Interviewer: The starting design is a 73-residue minibinder with this sequence: SRRRRMTRLYRIVVNYFKLFKQAESKGLLNRDIARNFRDILNDIVGEDPELVDEELLKIIEDFRSQIEEAENA

Its target is a DUF3168 domain-containing protein: MVLAVERLLEELKARFDVPVFTKVPRYEAPGLFIRVDAGEPRASTVVSEDTLMAVQVYGGDLDETITLIGRLRQYLMDECYRVNPHIVWWREEAGPHEFPDPDTDTHTRYQLTGVLTTTLDLPA

Co-folded model of the target and the binder:
């Protein structure tokens, strides 16, 4: 079984030219990166599940951070469910907004949230 | 834009119709599951019914007809 977070990580790594993590690097963090924080999946149909996702952009430069989360928003809103057969829908809950990480003074953090609907891989 | 939102709705409806057909092919449909698909379709379309053009309406009617068949089987 492939988790929804794994589907999203693979998509973001393939689409964007920045590192993508589920945990914030504490040492030697890149100057610009994406973090995905996924909630527990819930069944939406017998063959699909919904997962609440917080997608964050960390950047040392504000303009680069805002530009990247804007591109990320457009990809999720317009493309991911068209280009990946395992992604059914992205429903935005909150658009990009600044959400400071108190554990860093070197990066600005922007976050968007939404629900990702993905297919279930059923046994053969 | 309105065209972009129409394209989004079209793709989402088609994606759920594919999920429905997948469940059908695996023998997973029953009355409750078909009703769940109906509720989802109604929620998706009901948010912005003005975005449903003639082409999408035909797809929605086909999807609803097949849901009804599965519900009554």
């Amino acid at each position: 079984m492939v988790l929804a977070v794994e589907r999203l990580l693979e998509e973001l790594k393939a689409r964007f030219d920045v590192p993508v993590f589920t945990k914030v690097p504490r040492y030697e963090a890149p100057g610009l990166f994406i973090r995905v924080d996924a909630g527990e999946p819930r069944a939406s149909t017998v063959v699909s599940e919904d997962t609440l996702m917080a997608v964050q952009v960390y950047g040392g430069d504000l303009d680069e951070t805002i530009t990247l989360i804007g591109r990320l928003r457009q990809y999720l809103m317009d493309e991911c469910y068209r280009v990946n057969p395992h992604i059914v829908w992205w429903r935005e809950e909150a658009g990009p907004h600044e959400f400071p990480d108190p554990d860093t003074d070197t990066h600005t953090r922007y976050q968007l949230t939404g629900v990702l609907t993905t297919t279930l891989d059923l046994p053969a | 834009s309105r065209r972009r939102r129409m394209t989004r709705l079209y793709r989402i409806v088609v994606n759920y119709f594919k999920l429905f057909k997948q469940a059908e092919s695996k023998g997973l449909l029953n009355r409750d599951i078909a009703r769940n698909f109906r509720d989802i379709l109604n929620d998706i379309v009901g948010e912005d019914p003005e975005l449903v053009d003639e082409e999408l309406l035909k797809i929605i009617e086909d999807f609803r007809s097949q849901i009804e068949e599965a519900e009554n089987a």

How does the binder sit?

Designer: The structures and binding changes here all come from computation, not measurement. The binder's first helix makes most of the contacts. Its R4 and R8 form salt bridges with target D78, and its R11 lies against target Y81 and R82. Binder N15 hydrogen-bonds to the backbone of target Y81 and V88, while binder I12, Y16, L19 and A23 cover a hydrophobic stretch of target W89, V88 and V47. The binder's loop and second helix meet target S44, T45, V46 and W89.

Interviewer: Take a binder with R to Y at position 8, N to W at position 15 and Y to H at position 16. Is its binding stronger or weaker?

Designer: Far weaker, by prediction, so the starting design stays. These first-helix positions originally supply a salt bridge to target D78, backbone hydrogen bonds and packing against target V88 and W89. The mutant cannot be placed reliably on the target, and no single replacement can be blamed.

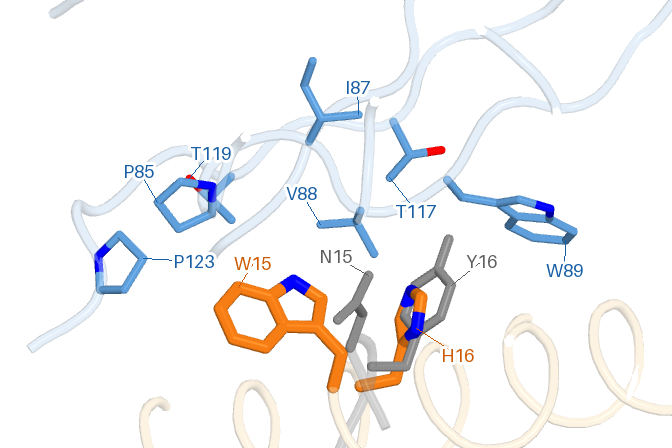
N to W at position 15 and Y to H at position 16, with old side chains gray, new ones orange, and target residues including V88 and W89 blue. Here and below, any dashes link polar atoms that lie close in one sampled model; the discussion ignores those that don't recur across predictions.

Interviewer: If a mutant with I to K at position 12 were built, would it beat the starting design?

Designer: Most likely, by a wide predicted margin, and it becomes the best design so far. Both side chains rest against target W89, but lysine adds a positive charge that may interact favorably with the aromatic ring. Binder R8 also reaches W89 and binder L19 reaches target S48, although some contacts lapse, including binder N36's hydrogen bond to target S44.

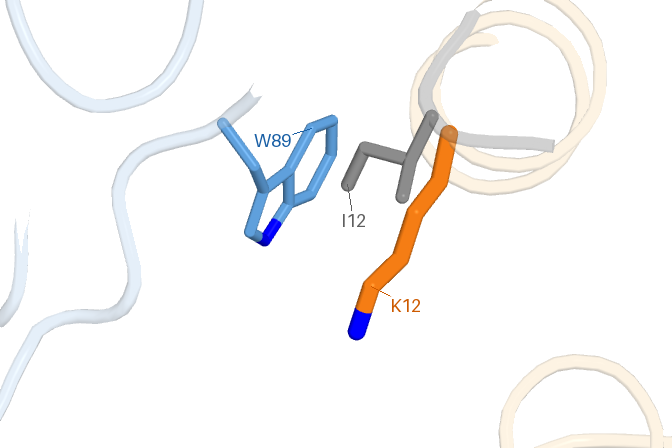
I to K at position 12, beside target W89.

Interviewer: How does Q to L at position 22 alter recognition of the target?

Designer: Predicted recognition improves, and the replacement is kept. Glutamine, late in the first helix, only grazes target T119. Leucine settles against both T119 and target V47, plausibly extending the nonpolar contact surface.

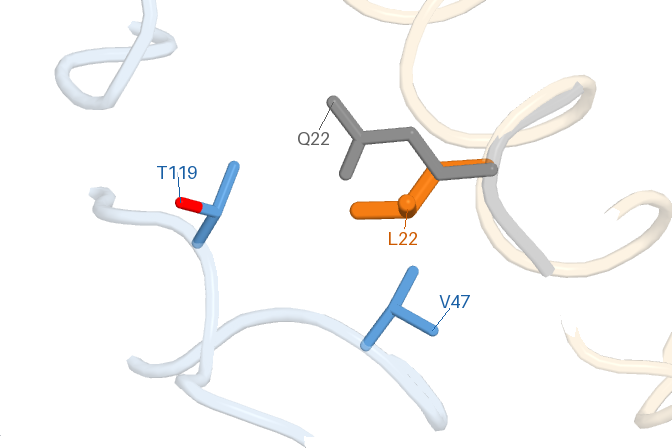
Q to L at position 22, with target V47 and T119.

Interviewer: True or false: with I to V at position 33, the binder holds less tightly than the best design so far.

Designer: False; computed binding is roughly equal, and isoleucine stays. Either side chain reaches target V46 from the second helix, so the extra carbon seems dispensable. Binder N36 regains its hydrogen bond to the backbone of target S44, without evident benefit.

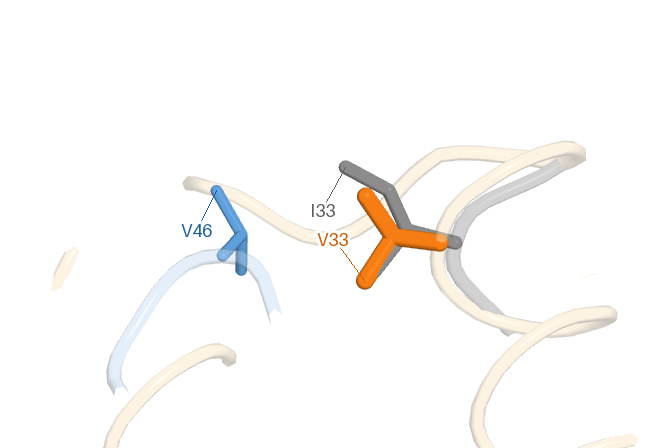
I to V at position 33, next to target V46.

Interviewer: What do K to W at position 12, L to S at position 19 and L to M at position 28 do to affinity?

Designer: They lower predicted affinity sharply and are dropped. Beforehand, binder K12 meets target W89, binder L19 covers target V47, S48 and V88, and L28 in the binder's loop touches target V46. The mutant has no dependable bound arrangement. A small polar serine could leave the valines uncovered, but its effect is not isolated.

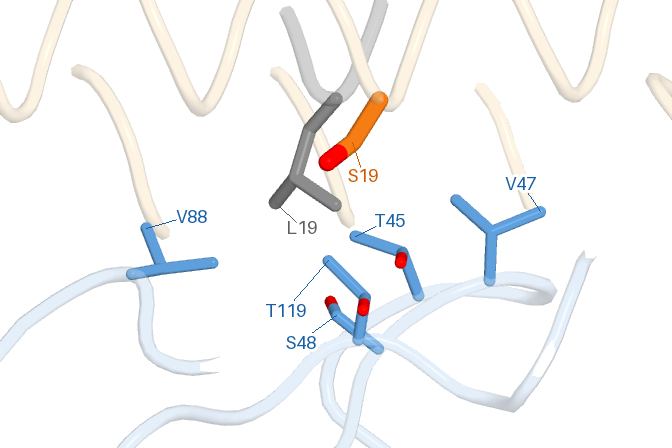
L to S at position 19, among target V47, S48 and V88.

Interviewer: Pick the word for K to Y at position 26: stronger or weaker?

Designer: Neither; modelled binding is about equal, so lysine remains. From the end of the first helix, it touches target L122. Tyrosine keeps that contact, leans on target P123 and hydrogen-bonds to its backbone. Those additions on a target loop bring no clear gain, and the contacts don't say why.

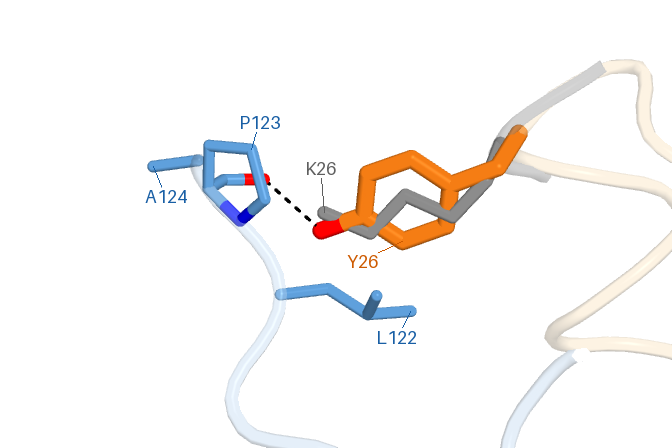
K to Y at position 26, near target L122, P123 and A124.

Interviewer: Would a mutant with N to L at position 15 beat the best design so far?

Designer: Probably not; it is predicted to fall far short, and asparagine stays. Leucine fits against target Y81, V88 and W89, but cannot make the amide's hydrogen bonds to the Y81 and V88 backbone. It probably covers polar backbone groups while offering them no partner.

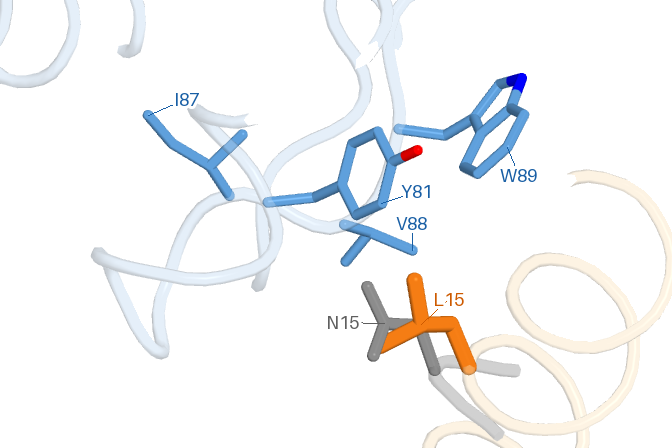
N to L at position 15, with target Y81, V88 and W89.

Interviewer: How does A to E at position 23 affect recognition?

Designer: It worsens greatly in the prediction, so alanine is retained. Its methyl group sits against target V47, whereas the mutant finds no convincing position on the target. Glutamate may be too large for that spot, and its charge is a poor match for valine.

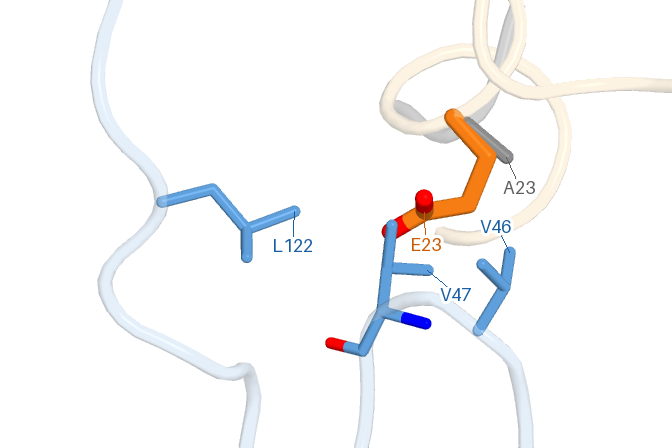
A to E at position 23, laid onto the earlier design's pose, near target V46, V47 and L122.

Interviewer: True or false: combining R to D at position 11, Y to I at position 16 and L to I at position 22 loosens binding.

Designer: True, predicted binding is much looser, and none is kept. Binder D11 hydrogen-bonds to target Y81 but gives up target R82. Position 16 shifts from target V88 to W89, and position 22 loses target T119. Binder N15 also loses its bond to the Y81 backbone. That disturbance along the first helix may be the cost, though I can't divide it among the replacements.

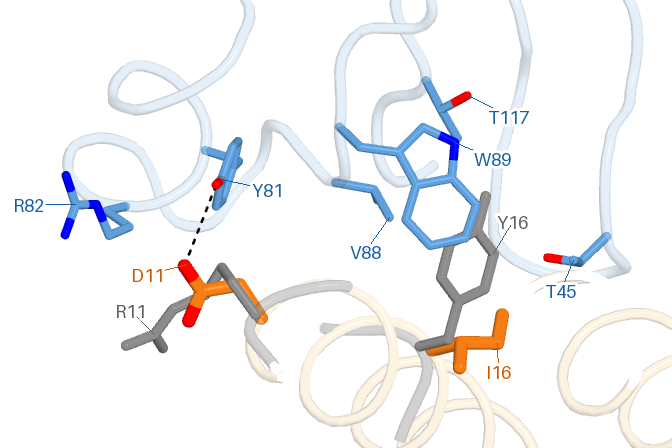
R to D at position 11 and Y to I at position 16, with target Y81, R82, V88 and W89.

Interviewer: What does K to A at position 12 do to affinity?

Designer: It lowers computed affinity a great deal, so lysine stays. Alanine still touches target W89, and binder R8 and Y16 even gain hydrogen bonds to target W90 and T117, respectively. Since isoleucine also trails lysine, I infer that plain hydrocarbon contact is not enough to make the most of this tryptophan.

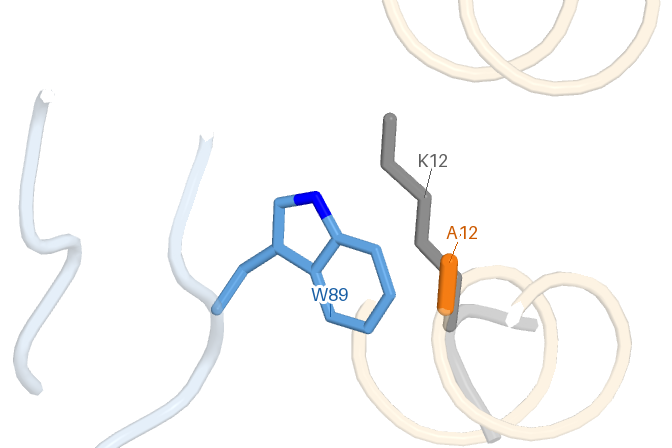
K to A at position 12, beside target W89.

Interviewer: Now R to Y at position 11, I to V at position 33 and N to Q at position 36. Stronger or weaker?

Designer: Stronger, as modelled, and all three enter the best design so far. Tyrosine keeps the contacts with target Y81 and R82 while removing a positive charge close to R82. In the second helix, asparagine only brushes target S44 and T45, whereas the longer glutamine bonds to the S44 backbone and rests on T45. Valine still meets target V46 and makes little difference alone. The gain may therefore come from position 11, position 36 or the combination.

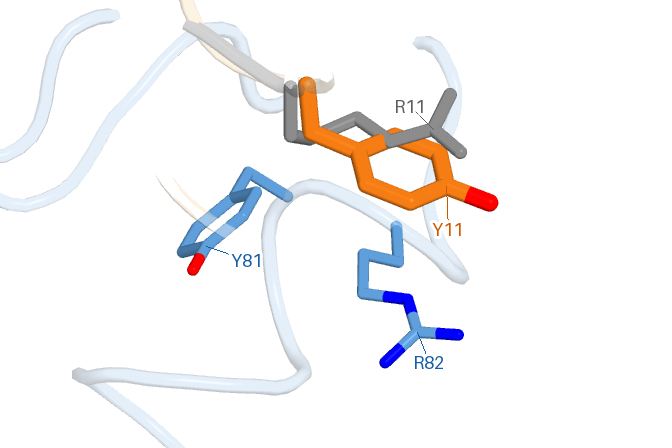
R to Y at position 11, alongside target Y81 and R82.

Interviewer: Suppose a mutant has T to I at position 7, K to Y at position 26 and E to K at position 47. Would it beat that design?

Designer: Probably not; they are expected to be even, and these replacements are left out. Binder position 7 skims target R82 either way, position 26 keeps its contact with target L122, and binder position 47 has no lasting contact with either charge. The interface hardly changes.

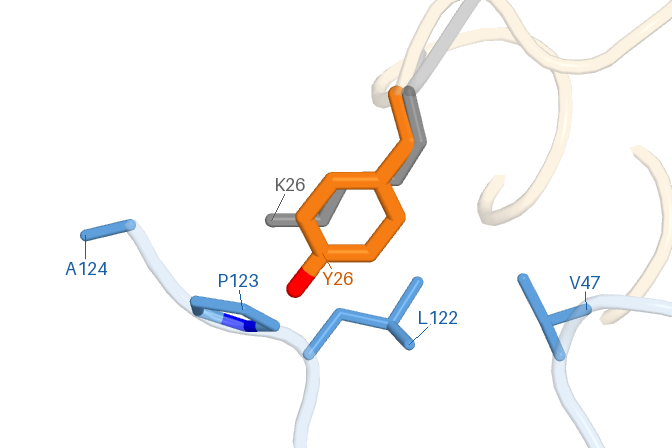
K to Y at position 26, with target V47, L122 and P123.

Interviewer: How does R to Q at position 8 change recognition?

Designer: Predicted recognition is essentially unchanged, and arginine remains. It lies against target M77 and W89, bonds to the M77 backbone and forms a salt bridge with target D78. Glutamine offers just a hydrogen bond to D78. The contacts don't explain the tie, but this salt bridge appears replaceable.

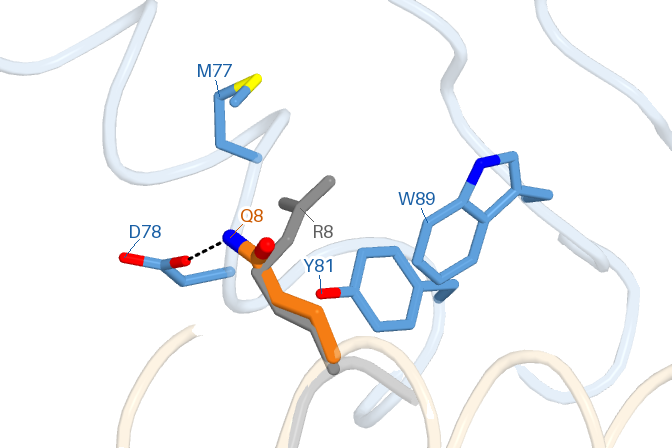
R to Q at position 8, near target M77, D78 and W89.

Interviewer: True or false: F to M at position 37 makes binding less tight.

Designer: False; it is computed to be about the same, so phenylalanine stays. Both residues reach from the second helix to target T45. A flexible nonpolar chain seems to serve as well as a ring there.

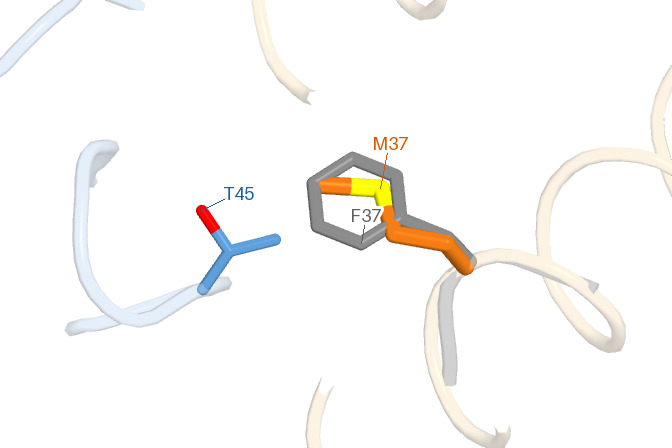
F to M at position 37, next to target T45.

Interviewer: What happens to affinity with A to L at position 23?

Designer: Predicted affinity drops steeply, and the mutant is set aside. Leucine reaches target V46 as well as V47, but binder L19, L22 and L28 lose their respective contacts with target V88, T119 and V46. Together with the glutamate result, this suggests a tight space where a larger side chain pushes its neighbors off the target.

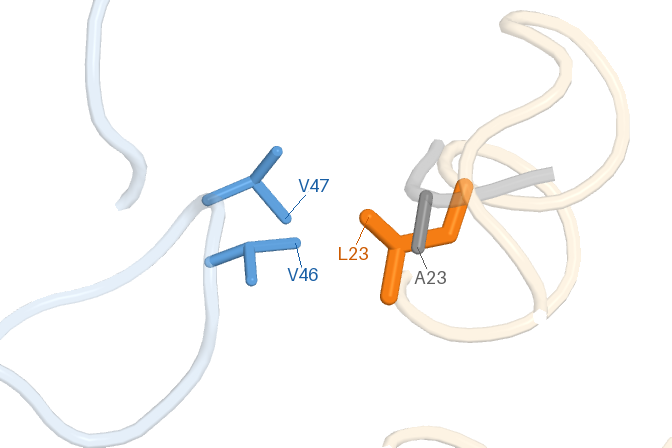
A to L at position 23, beside target V46 and V47.

Interviewer: And N to I at position 15: stronger or weaker?

Designer: Much weaker in the prediction, so asparagine holds its place. Isoleucine touches target Y81 and V88 without bonding to their backbone, and contacts with target S48, T119 and L122 disappear farther along the helix. As with leucine, nonpolar packing apparently cannot make up for those hydrogen bonds.

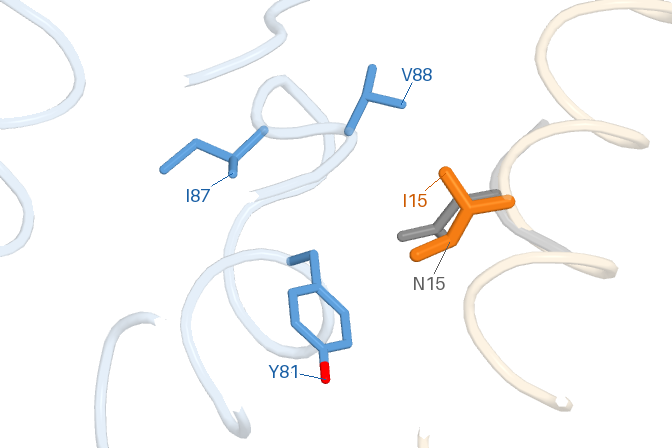
N to I at position 15, with target Y81, I87 and V88.

Interviewer: If built, would a mutant with K to H at position 12 outdo the best design so far?

Designer: Probably not; their predicted binding is level, and lysine is kept. Histidine maintains the contact with target W89, though binder K26 slips off target L122. Its polar ring might stack with tryptophan or, if protonated, act as a cation. Neither isoleucine nor alanine offers those options.

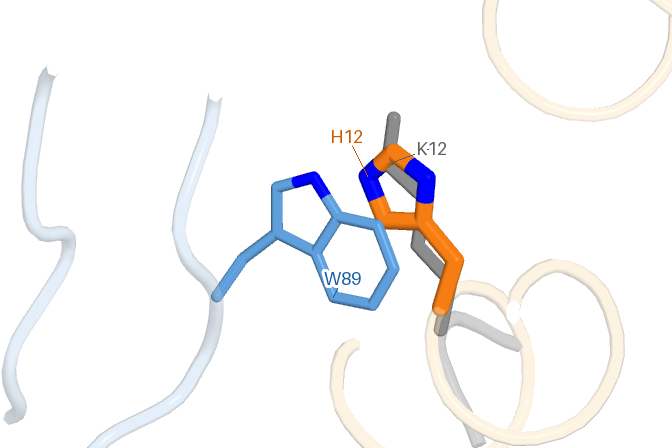
K to H at position 12, against target W89.

Interviewer: Which design comes out best overall?

Designer: The one with I to K at position 12, Q to L at position 22, R to Y at position 11, I to V at position 33 and N to Q at position 36. It is predicted to bind far better than the start, with a confidently modelled interface.

Its sequence is: SRRRRMTRLYYKVVNYFKLFKLAESKGLLNRDVARQFRDILNDIVGEDPELVDEELLKIIEDFRSQIEEAENA

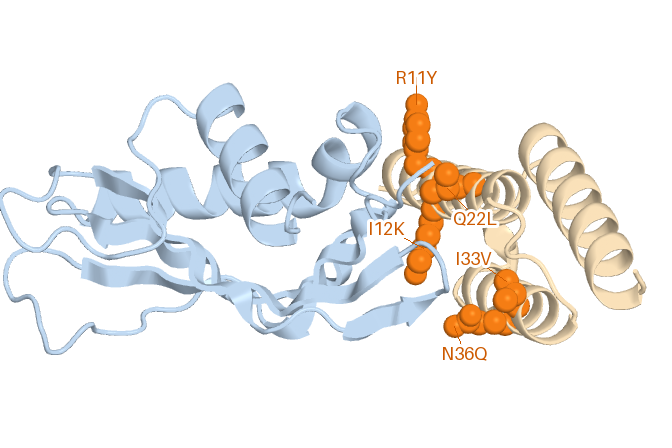
The whole final complex, with the target pale blue, the binder pale orange and side chains that differ from the start as orange spheres.

Interviewer: So what does this target want from a binder?

Designer: The predictions favor an interface carried by the first helix. That means lysine or histidine at binder position 12 against target W89, asparagine at 15 to bond with the backbone of target Y81 and V88, leucine at 22 over target V47 and T119, and a small alanine at 23. Tyrosine at 11 and glutamine at 36 are favored as part of a group. Binder Y16 and L19 cover target V88 and seem worth keeping, though neither is varied alone.

Binder positions 8, 26, 33 and 37 tolerate some substitution. The predictions argue against aliphatic side chains like alanine or isoleucine at 12, hydrophobic ones at 15 and added bulk at 23, even when they bring new contacts.